A protein surface rich in carboxylates is well satisfied by water, and a binder must repay the cost of displacing it. The site in this case, on a bacterial ferritin-like domain-containing protein, posed that problem across several helices and a short loop, where acidic side chains lay among nonpolar ones. The binder was a nanobody of 125 residues. All structures and outcomes described here were computed, and none was measured.

Target sequence: MTLDHPQLVKSLRLAYSAEKAAAFAYIGHAGSVKSQEEKAAIKQIEDDEWGHRETVLTILEQYDIPISRYYEVKYHVIGKIISISCYVIGWFMPYYFAGRLESGNVCEYFVMMHYFNDLGITEHDAALYEMGMKEKEHEIYFQKSLETNRLLPLFEKIFGWGKESSYNDIDLENRYSLEASKAYCRKEKR

Starting nanobody: QVQLVESGGGLVQTGGSLRLSCAASGRLDDNYIMGWFRQAPGKEREFVSSILLSSGVTFYANSVKGRFTISRDNAKNTVYLQMNSLKAEDTAVYYCAAMPISSASTNDAEAYKYWGQGTQVTVSS

The predicted pose of the binder on its target:
Amino acid sequence: MTLDHPQLVKSLRLAYSAEKAAAFAYIGHAGSVKSQEEKAAIKQIEDDEWGHRETVLTILEQYDIPISRYYEVKYHVIGKIISISCYVIGWFMPYYFAGRLESGNVCEYFVMMHYFNDLGITEHDAALYEMGMKEKEHEIYFQKSLETNRLLPLFEKIFGWGKESSYNDIDLENRYSLEASKAYCRKEKR
Amino acid sequence: QVQLVESGGGLVQTGGSLRLSCAASGRLDDNYIMGWFRQAPGKEREFVSSILLSSGVTFYANSVKGRFTISRDNAKNTVYLQMNSLKAEDTAVYYCAAMPISSASTNDAEAYKYWGQGTQVTVSS
Repeated sequence: MTLDHPQLVKSLRLAYSAEKAAAFAYIGHAGSVKSQEEKAAIKQIEDDEWGHRETVLTILEQYDIPISRYYEVKYHVIGKIISISCYVIGWFMPYYFAGRLESGNVCEYFVMMHYFNDLGITEHDAALYEMGMKEKEHEIYFQKSLETNRLLPLFEKIFGWGKESSYNDIDLENRYSLEASKAYCRKEKR
Repeated sequence: QVQLVESGGGLVQTGGSLRLSCAASGRLDDNYIMGWFRQAPGKEREFVSSILLSSGVTFYANSVKGRFTISRDNAKNTVYLQMNSLKAEDTAVYYCAAMPISSASTNDAEAYKYWGQGTQVTVSS
């Protein structure tokens, strides 16, 4: 069975490779922090990303969508570079940019659910919703870790995390939050 | 080990209502989704409804939207299926089931790890 939705197909193929980059980044991040509590938390986030990658693969296989070798190579390299950089750039920068990346990723899974629903396909709703919510939980972890750090106001001025998005804005009880979340989702400036 | 036990099935007239219950003998953690399948004679088992144990978010098959409501208790041990405006085509054995939330598809019966024995629902005209 094929999906007649080019944006959805691209999003799935991209997500498969991007989850690998995220997992590699978190390997380096966990290795670079000193606290065992932080290492364990970041390791759990890495494991979540590998799980997301497997779930996306299952969906790709169901619809006979080939993985992108270009994305796989690109994000493999990006992930390894970020992983190594965690050991050089200090404690703050990996935390800040992980949180910023996570805030951007929440919407990707919610938008995929919307694309599937446009095709009348709802069987993936639970998995996609959970993956999006897990990305939000990751973002909140990084937000809380940084909320009193003196570097945060400066980095927010330069890079902008969109930290005004709150956990309460996502309605965990109702699929109507998909439409609201899509309208609210951060528009990244290129 | 988790065992699922359904109850509440029976005979009801068209347009009537029934409430099914599914009690878990062990505790499922927040990484599971619980739901209902049904199997009519001569048909394949079909997805009816499911609920995330973590958040309480619900999902429905198109054939039952607006008529059936799935819910859970606060202890997350019991799941309910309120079936209203019943039709003859709703006649089936209803099964409670649970699967890991990491599974990609709620419609894939093979993803469901735990199953109940089933309860008969018969809708007569």

Residues are numbered sequentially along each chain, without an antibody numbering scheme. The starting nanobody could not be placed on the target with confidence. Each design was made from, and compared with, the best one up to that point, called the parent sequence.

According to the model, T106N in the nanobody's CDR3 likely enhanced binding. A defined complex emerged, in which N106 made a backbone-to-backbone hydrogen bond with E123 in the target's loop. It also rested against target A126 and hydrogen-bonded to that residue's backbone. An amide side chain suits exposed peptide groups, and this one may have helped fix CDR3 in place. The mutation was kept.

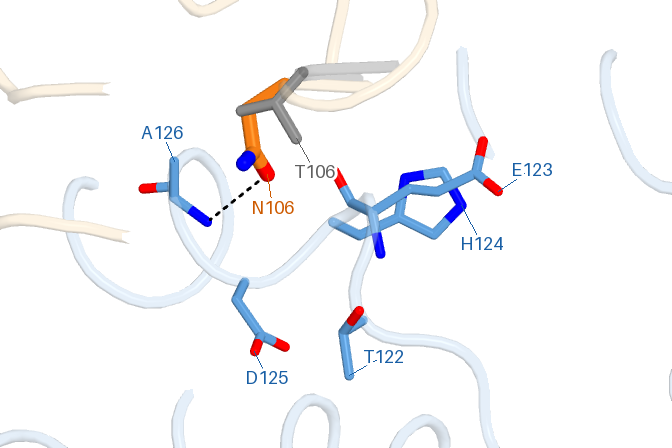
T106N beside target residues T122 to A126, with the old side chain in gray, the new one in orange and the target's residues in blue. In every panel, a dashed line is a polar contact in that particular model; only those that persist from model to model count as bonds in the text.

Predicted affinity increased following V57K in CDR2. Valine had lain against target Y129, and lysine preserved that contact while adding a salt bridge to target E173. Lysine can do both because its charge sits at the end of a hydrocarbon chain, which plausibly explained the gain. K57 joined the parent sequence.

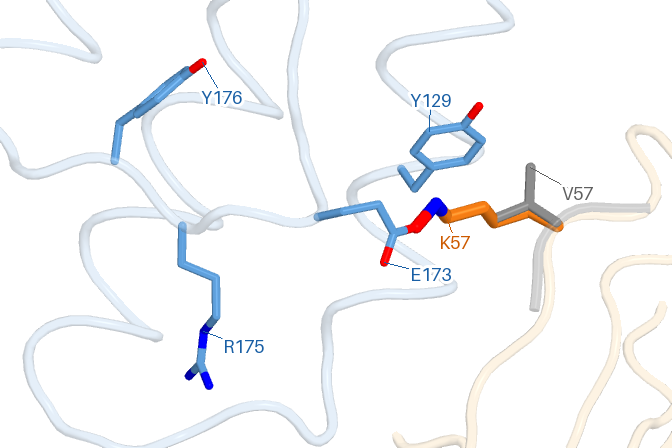
V57K with target residues Y129, E173, R175 and Y176.

With S54R, also in CDR2, the modelled interface was about as good as that of the parent sequence. Serine had hydrogen-bonded to target E130. Arginine formed salt bridges with target E130 and E137, but also lay against the like-charged K134. Repulsion and the cost of ordering a long side chain may have cancelled the attraction, and S54 stayed.

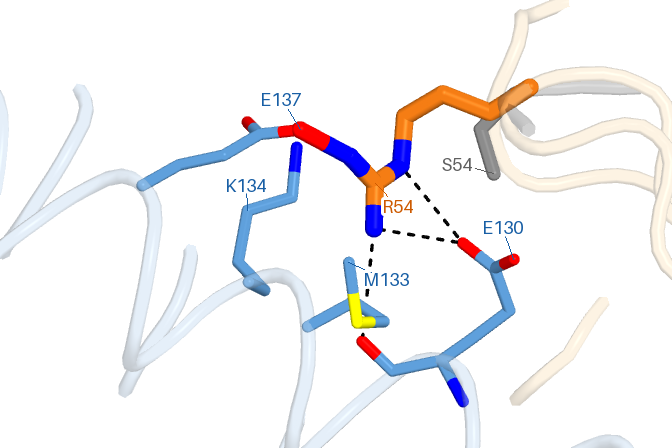
S54R with target residues E130, M133, K134 and E137.

Relative to the parent sequence, a design carrying L52F in CDR2 was predicted to bind far worse. Leucine had fitted against target A126, Y129 and E130, along one face of a helix, whereas phenylalanine left the model without a reliable complex. A rigid ring probably could not occupy the space that suited a branched aliphatic chain. L52 was retained.

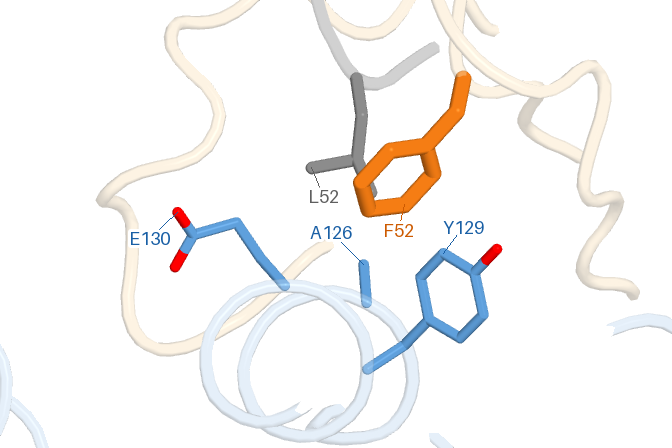
L52F with target residues A126, Y129 and E130.

N106F made for a much worse binder in the prediction. Asparagine had supplied hydrogen bonds to the backbone at target E123 and A126, and with phenylalanine no convincing docked arrangement remained. The ring has no hydrogen-bonding group of its own and may have been too bulky for so close an approach. The mutation was discarded.

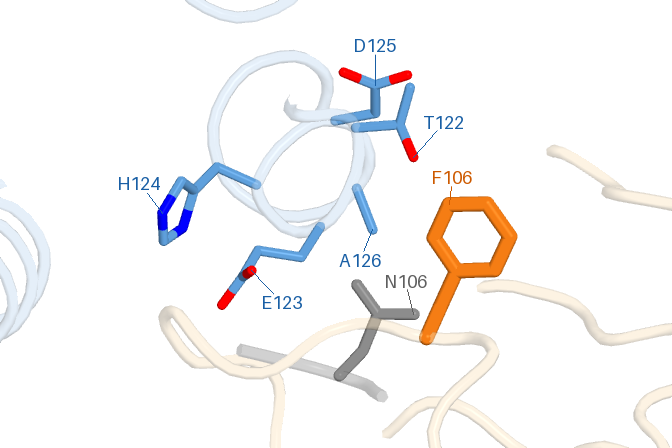
N106F with target residues T122 to A126.

When I101F, S102M and S105N were combined in CDR3, the computed interaction was severely undermined. In the parent sequence, I101 had touched target A127 and E130, S102 had met E54 and made a backbone hydrogen bond to T58, and S105 had hydrogen-bonded to Q62 and E123. The triple mutant had no dependable binding mode. Added bulk was a possible cause, but no single mutation could be blamed, and none was carried forward.

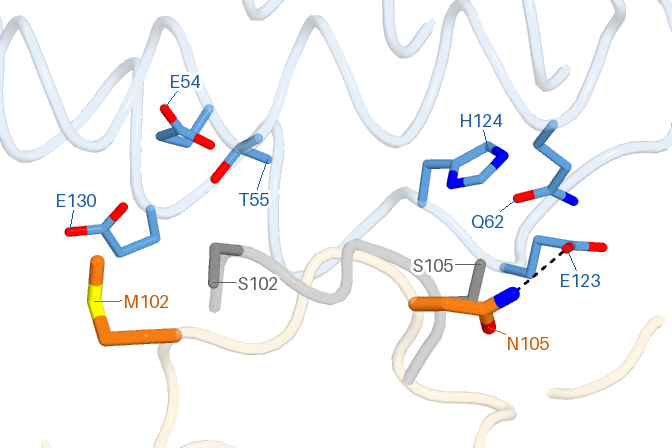
S105N and S102M with target residues E54, T55, Q62, E123, H124 and E130.

The model indicated that N106T, which restored the starting residue, likely diminished binding. Threonine kept the backbone pairing with target E123 and the contact with A126, but lacked asparagine's hydrogen bond to the A126 backbone. Elsewhere, the nanobody's L52, I101 and S102 lost touch with target E130, A127 and E54, respectively. The choice at 106 thus seemed to affect how both CDR2 and CDR3 were seated. N106 remained.

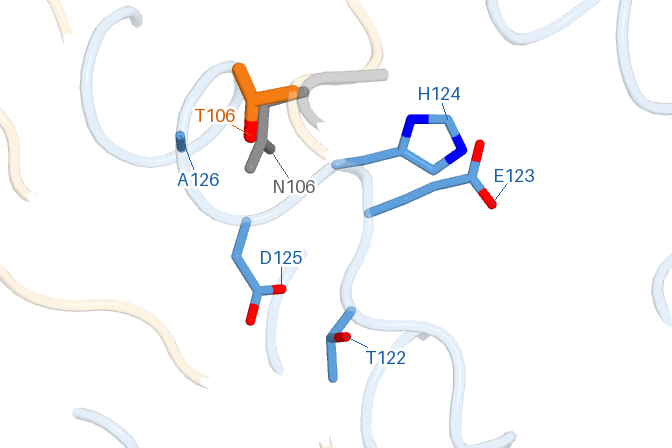
N106T with target residues T122 to A126.

Expected affinity decreased following S102Y. Like serine, tyrosine lay against target E54 and made a backbone hydrogen bond to T58, so the ring gained no new partner. Meanwhile, target E173 exchanged its salt bridge with the nanobody's K57 for one with K65. This suggested a shift of the binder, although the local contacts did not explain the decline. Serine was kept.

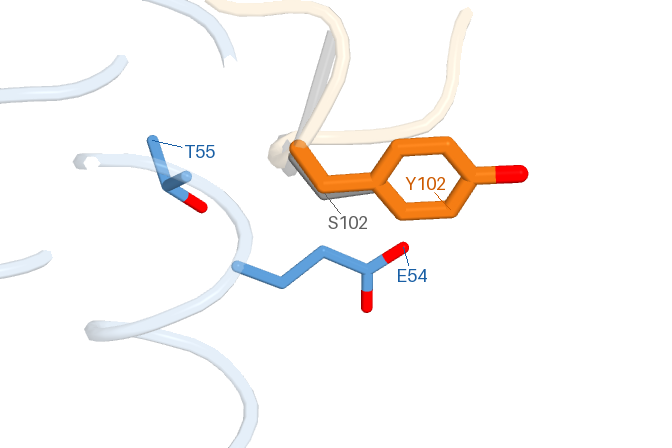
S102Y with target residues E54 and T55.

The interface computed for L52W was far poorer than that of the parent sequence. Leucine's contacts with target A126, Y129 and E130 gave way to an uncertain placement of the whole nanobody. Together with the phenylalanine result, this suggested that the helix face left too little room for an aromatic side chain. The parent sequence was unchanged.

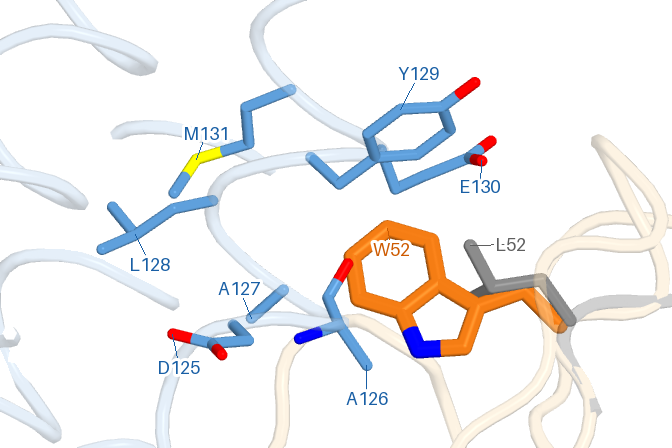
L52W, laid onto the parent sequence's pose, with target residues D125 to M131.

Compared with the parent sequence, the design with S55N in CDR2 probably bound better, by the model's estimate. Serine had only grazed target Y129, while asparagine brushed Y129, E130 and M133. The longer side chain may have filled out the edge of the interface, though such light contacts offered only a partial explanation. N55 was carried forward.

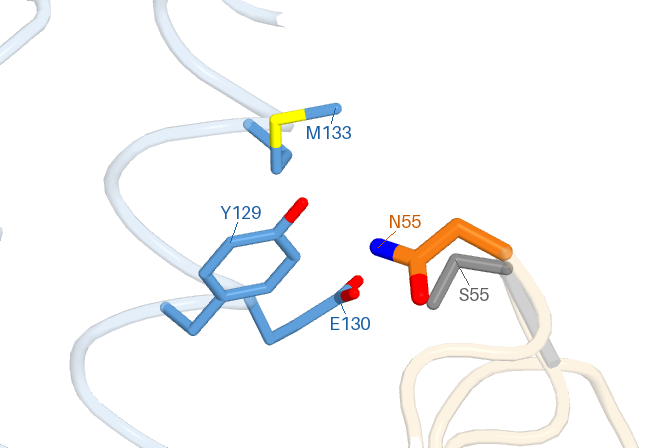
S55N with target residues Y129, E130 and M133.

Together, I101V, S105N and N106S made for a better predicted binder. V101 touched target A127 and E130, as isoleucine had. N105 kept the hydrogen bond to target E123, gave up the one to Q62 and came to rest against H124. S106 retained the backbone pairing with E123 but neither of asparagine's contacts with A126. Elsewhere, the nanobody's I33 gained contact with target A126 and its F59 with Y129, while S54 lost its hydrogen bond to E130. Smaller residues at 101 and 106 may have let the surfaces settle together differently, but the credit could not be divided. All three mutations entered the parent sequence.

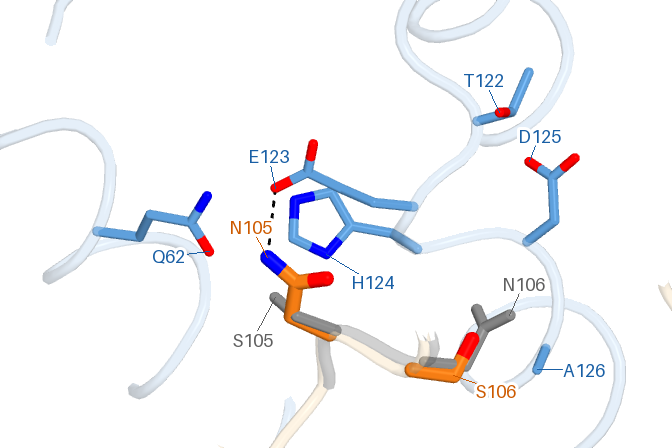
S105N and N106S with target residues Q62 and T122 to A126.

The modelled interaction was badly undermined by A104T in CDR3. Alanine had nestled against target T58 and I59, with a backbone hydrogen bond to H124. Threonine still touched T58 and I59 and made a hydrogen bond of its own to H124, and S54 regained its bond to target E130. However, the nanobody's I33, S102 and N105 no longer rested on target A126, E54 and H124, respectively. The branched side chain may have wedged the surfaces apart where a methyl group had sufficed. A104 stayed.

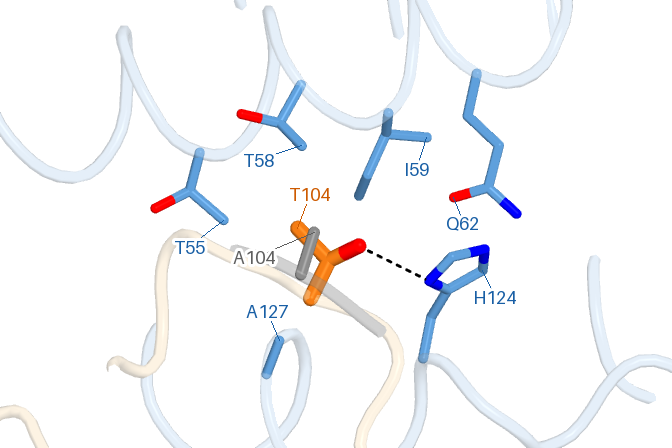
A104T with target residues T55, T58, I59, Q62, H124 and A127.

From the model's results, combining I33L in CDR1 with V101W and A104L likely diminished binding greatly. The original residues had contacted target A126, A127 and E130, and T58, I59 and H124, respectively, but the mutant could not be docked with any certainty. Crowding at 104 would agree with the threonine result, although tryptophan at 101 or the altered branching at 33 could also have contributed. The set was dropped.

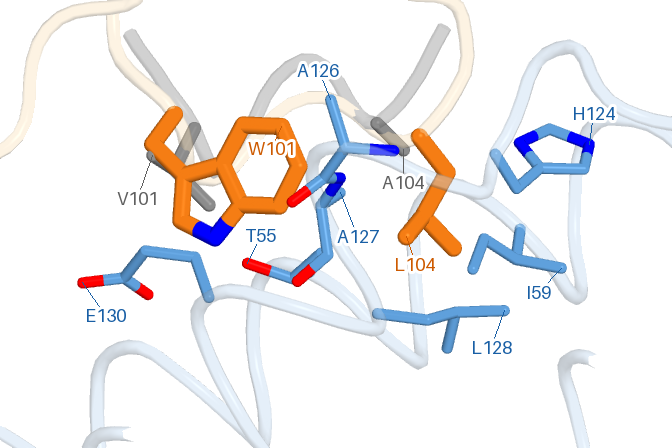
A104L and V101W, laid onto the parent sequence's pose, with target residues T55, I59, H124, A126, A127, L128 and E130.

Predicted affinity was roughly maintained following S103K in CDR3. Both serine and lysine only skimmed target T58, and the new charge found no acidic partner. The contact between the nanobody's I33 and target A126 lapsed without evident cost. This side chain probably faced mostly solvent, and the parent sequence kept S103.

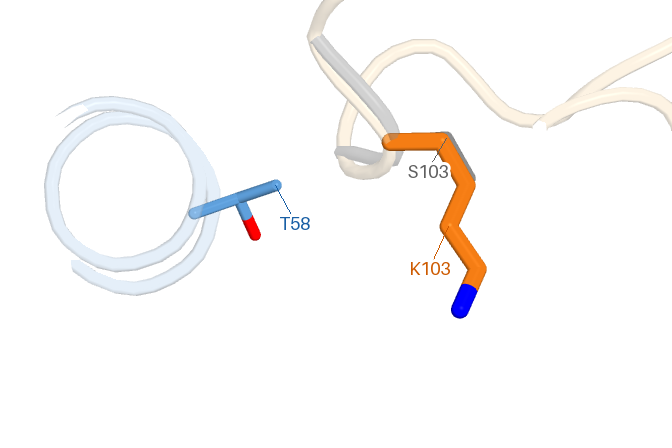
S103K with target residue T58.

For L52W, K57L and S102T together, the predicted interface was much worse than that of the parent sequence. No trustworthy complex replaced the one in which L52 had met the target helix, K57 had paired with E173, and S102 had bonded to T58. L52W alone had already been as damaging in an earlier parent sequence, so little could be learned about the other two mutations, although leucine could not have formed the salt bridge. None was adopted.

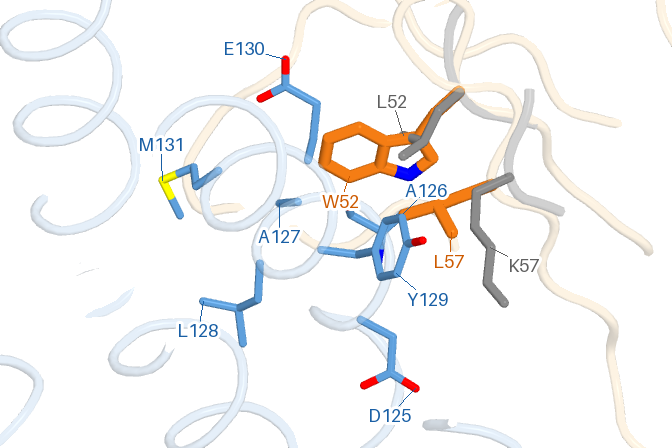
L52W and K57L, laid onto the parent sequence's pose, with target residues D125 to M131.

Relative to the parent sequence, the N107D design, altered in CDR3, was expected to bind far worse. Asparagine had lain against target E123, and with aspartate the model no longer settled on a complex. The two residues are nearly the same size, so repulsion between neighboring carboxylates was the likeliest explanation. N107 was retained.

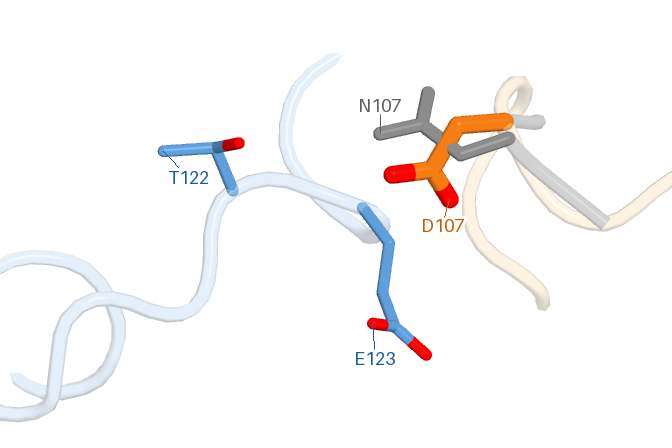
N107D, laid onto the parent sequence's pose, with target residues T122 and E123.

The combination of L52A, V101T and S106L made for a far worse binder in the computation, with no well-defined position on the target. Alanine shortened the side chain that had spanned target A126, Y129 and E130. Threonine put a hydroxyl where valine had met A127 and E130, and leucine added nonpolar bulk beside the backbone pairing with E123. Any of these could have been harmful, and all were set aside.

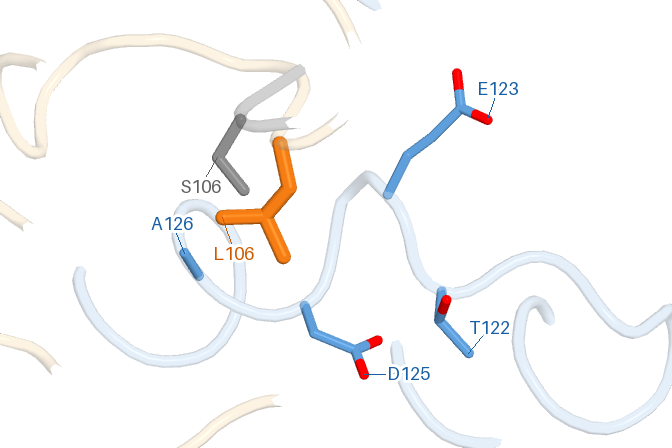
S106L with target residues T122, E123, D125 and A126.

The best design overall was therefore the one produced by I101V, S105N and N106S, which differed from the start by S55N, V57K, I101V, S105N and T106S. It had a confidently modelled interface and was predicted to bind far better than the starting nanobody.

Final sequence: QVQLVESGGGLVQTGGSLRLSCAASGRLDDNYIMGWFRQAPGKEREFVSSILLSNGKTFYANSVKGRFTISRDNAKNTVYLQMNSLKAEDTAVYYCAAMPVSSANSNDAEAYKYWGQGTQVTVSS

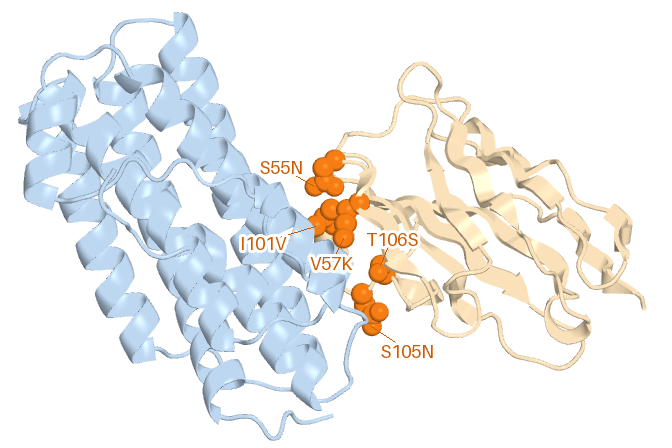
The whole final complex, with the target in pale blue, the nanobody in pale orange and the side chains that differ from the start as orange spheres.

On the target helix bearing A126, A127, Y129 and E130, the predictions favored moderately sized aliphatic side chains from the nanobody, above all L52, accompanied by I33 and V101. The nanobody's F59 lay against target D125, A126 and Y129, and asparagine was preferred to serine at 55. Positive charge was favored at 57, where lysine reached target E173, but brought no gain at 54 or 103. In CDR3, the predictions favored compact residues: serine at 102 and alanine at 104 against the helix bearing target E54, T58 and I59, and neutral polar N105, S106 and N107 around target E123, with the backbone at 106 hydrogen-bonded to that loop. They disfavored aromatic rings at 52, 102 and 106, added bulk at 104, and a negative charge at 107.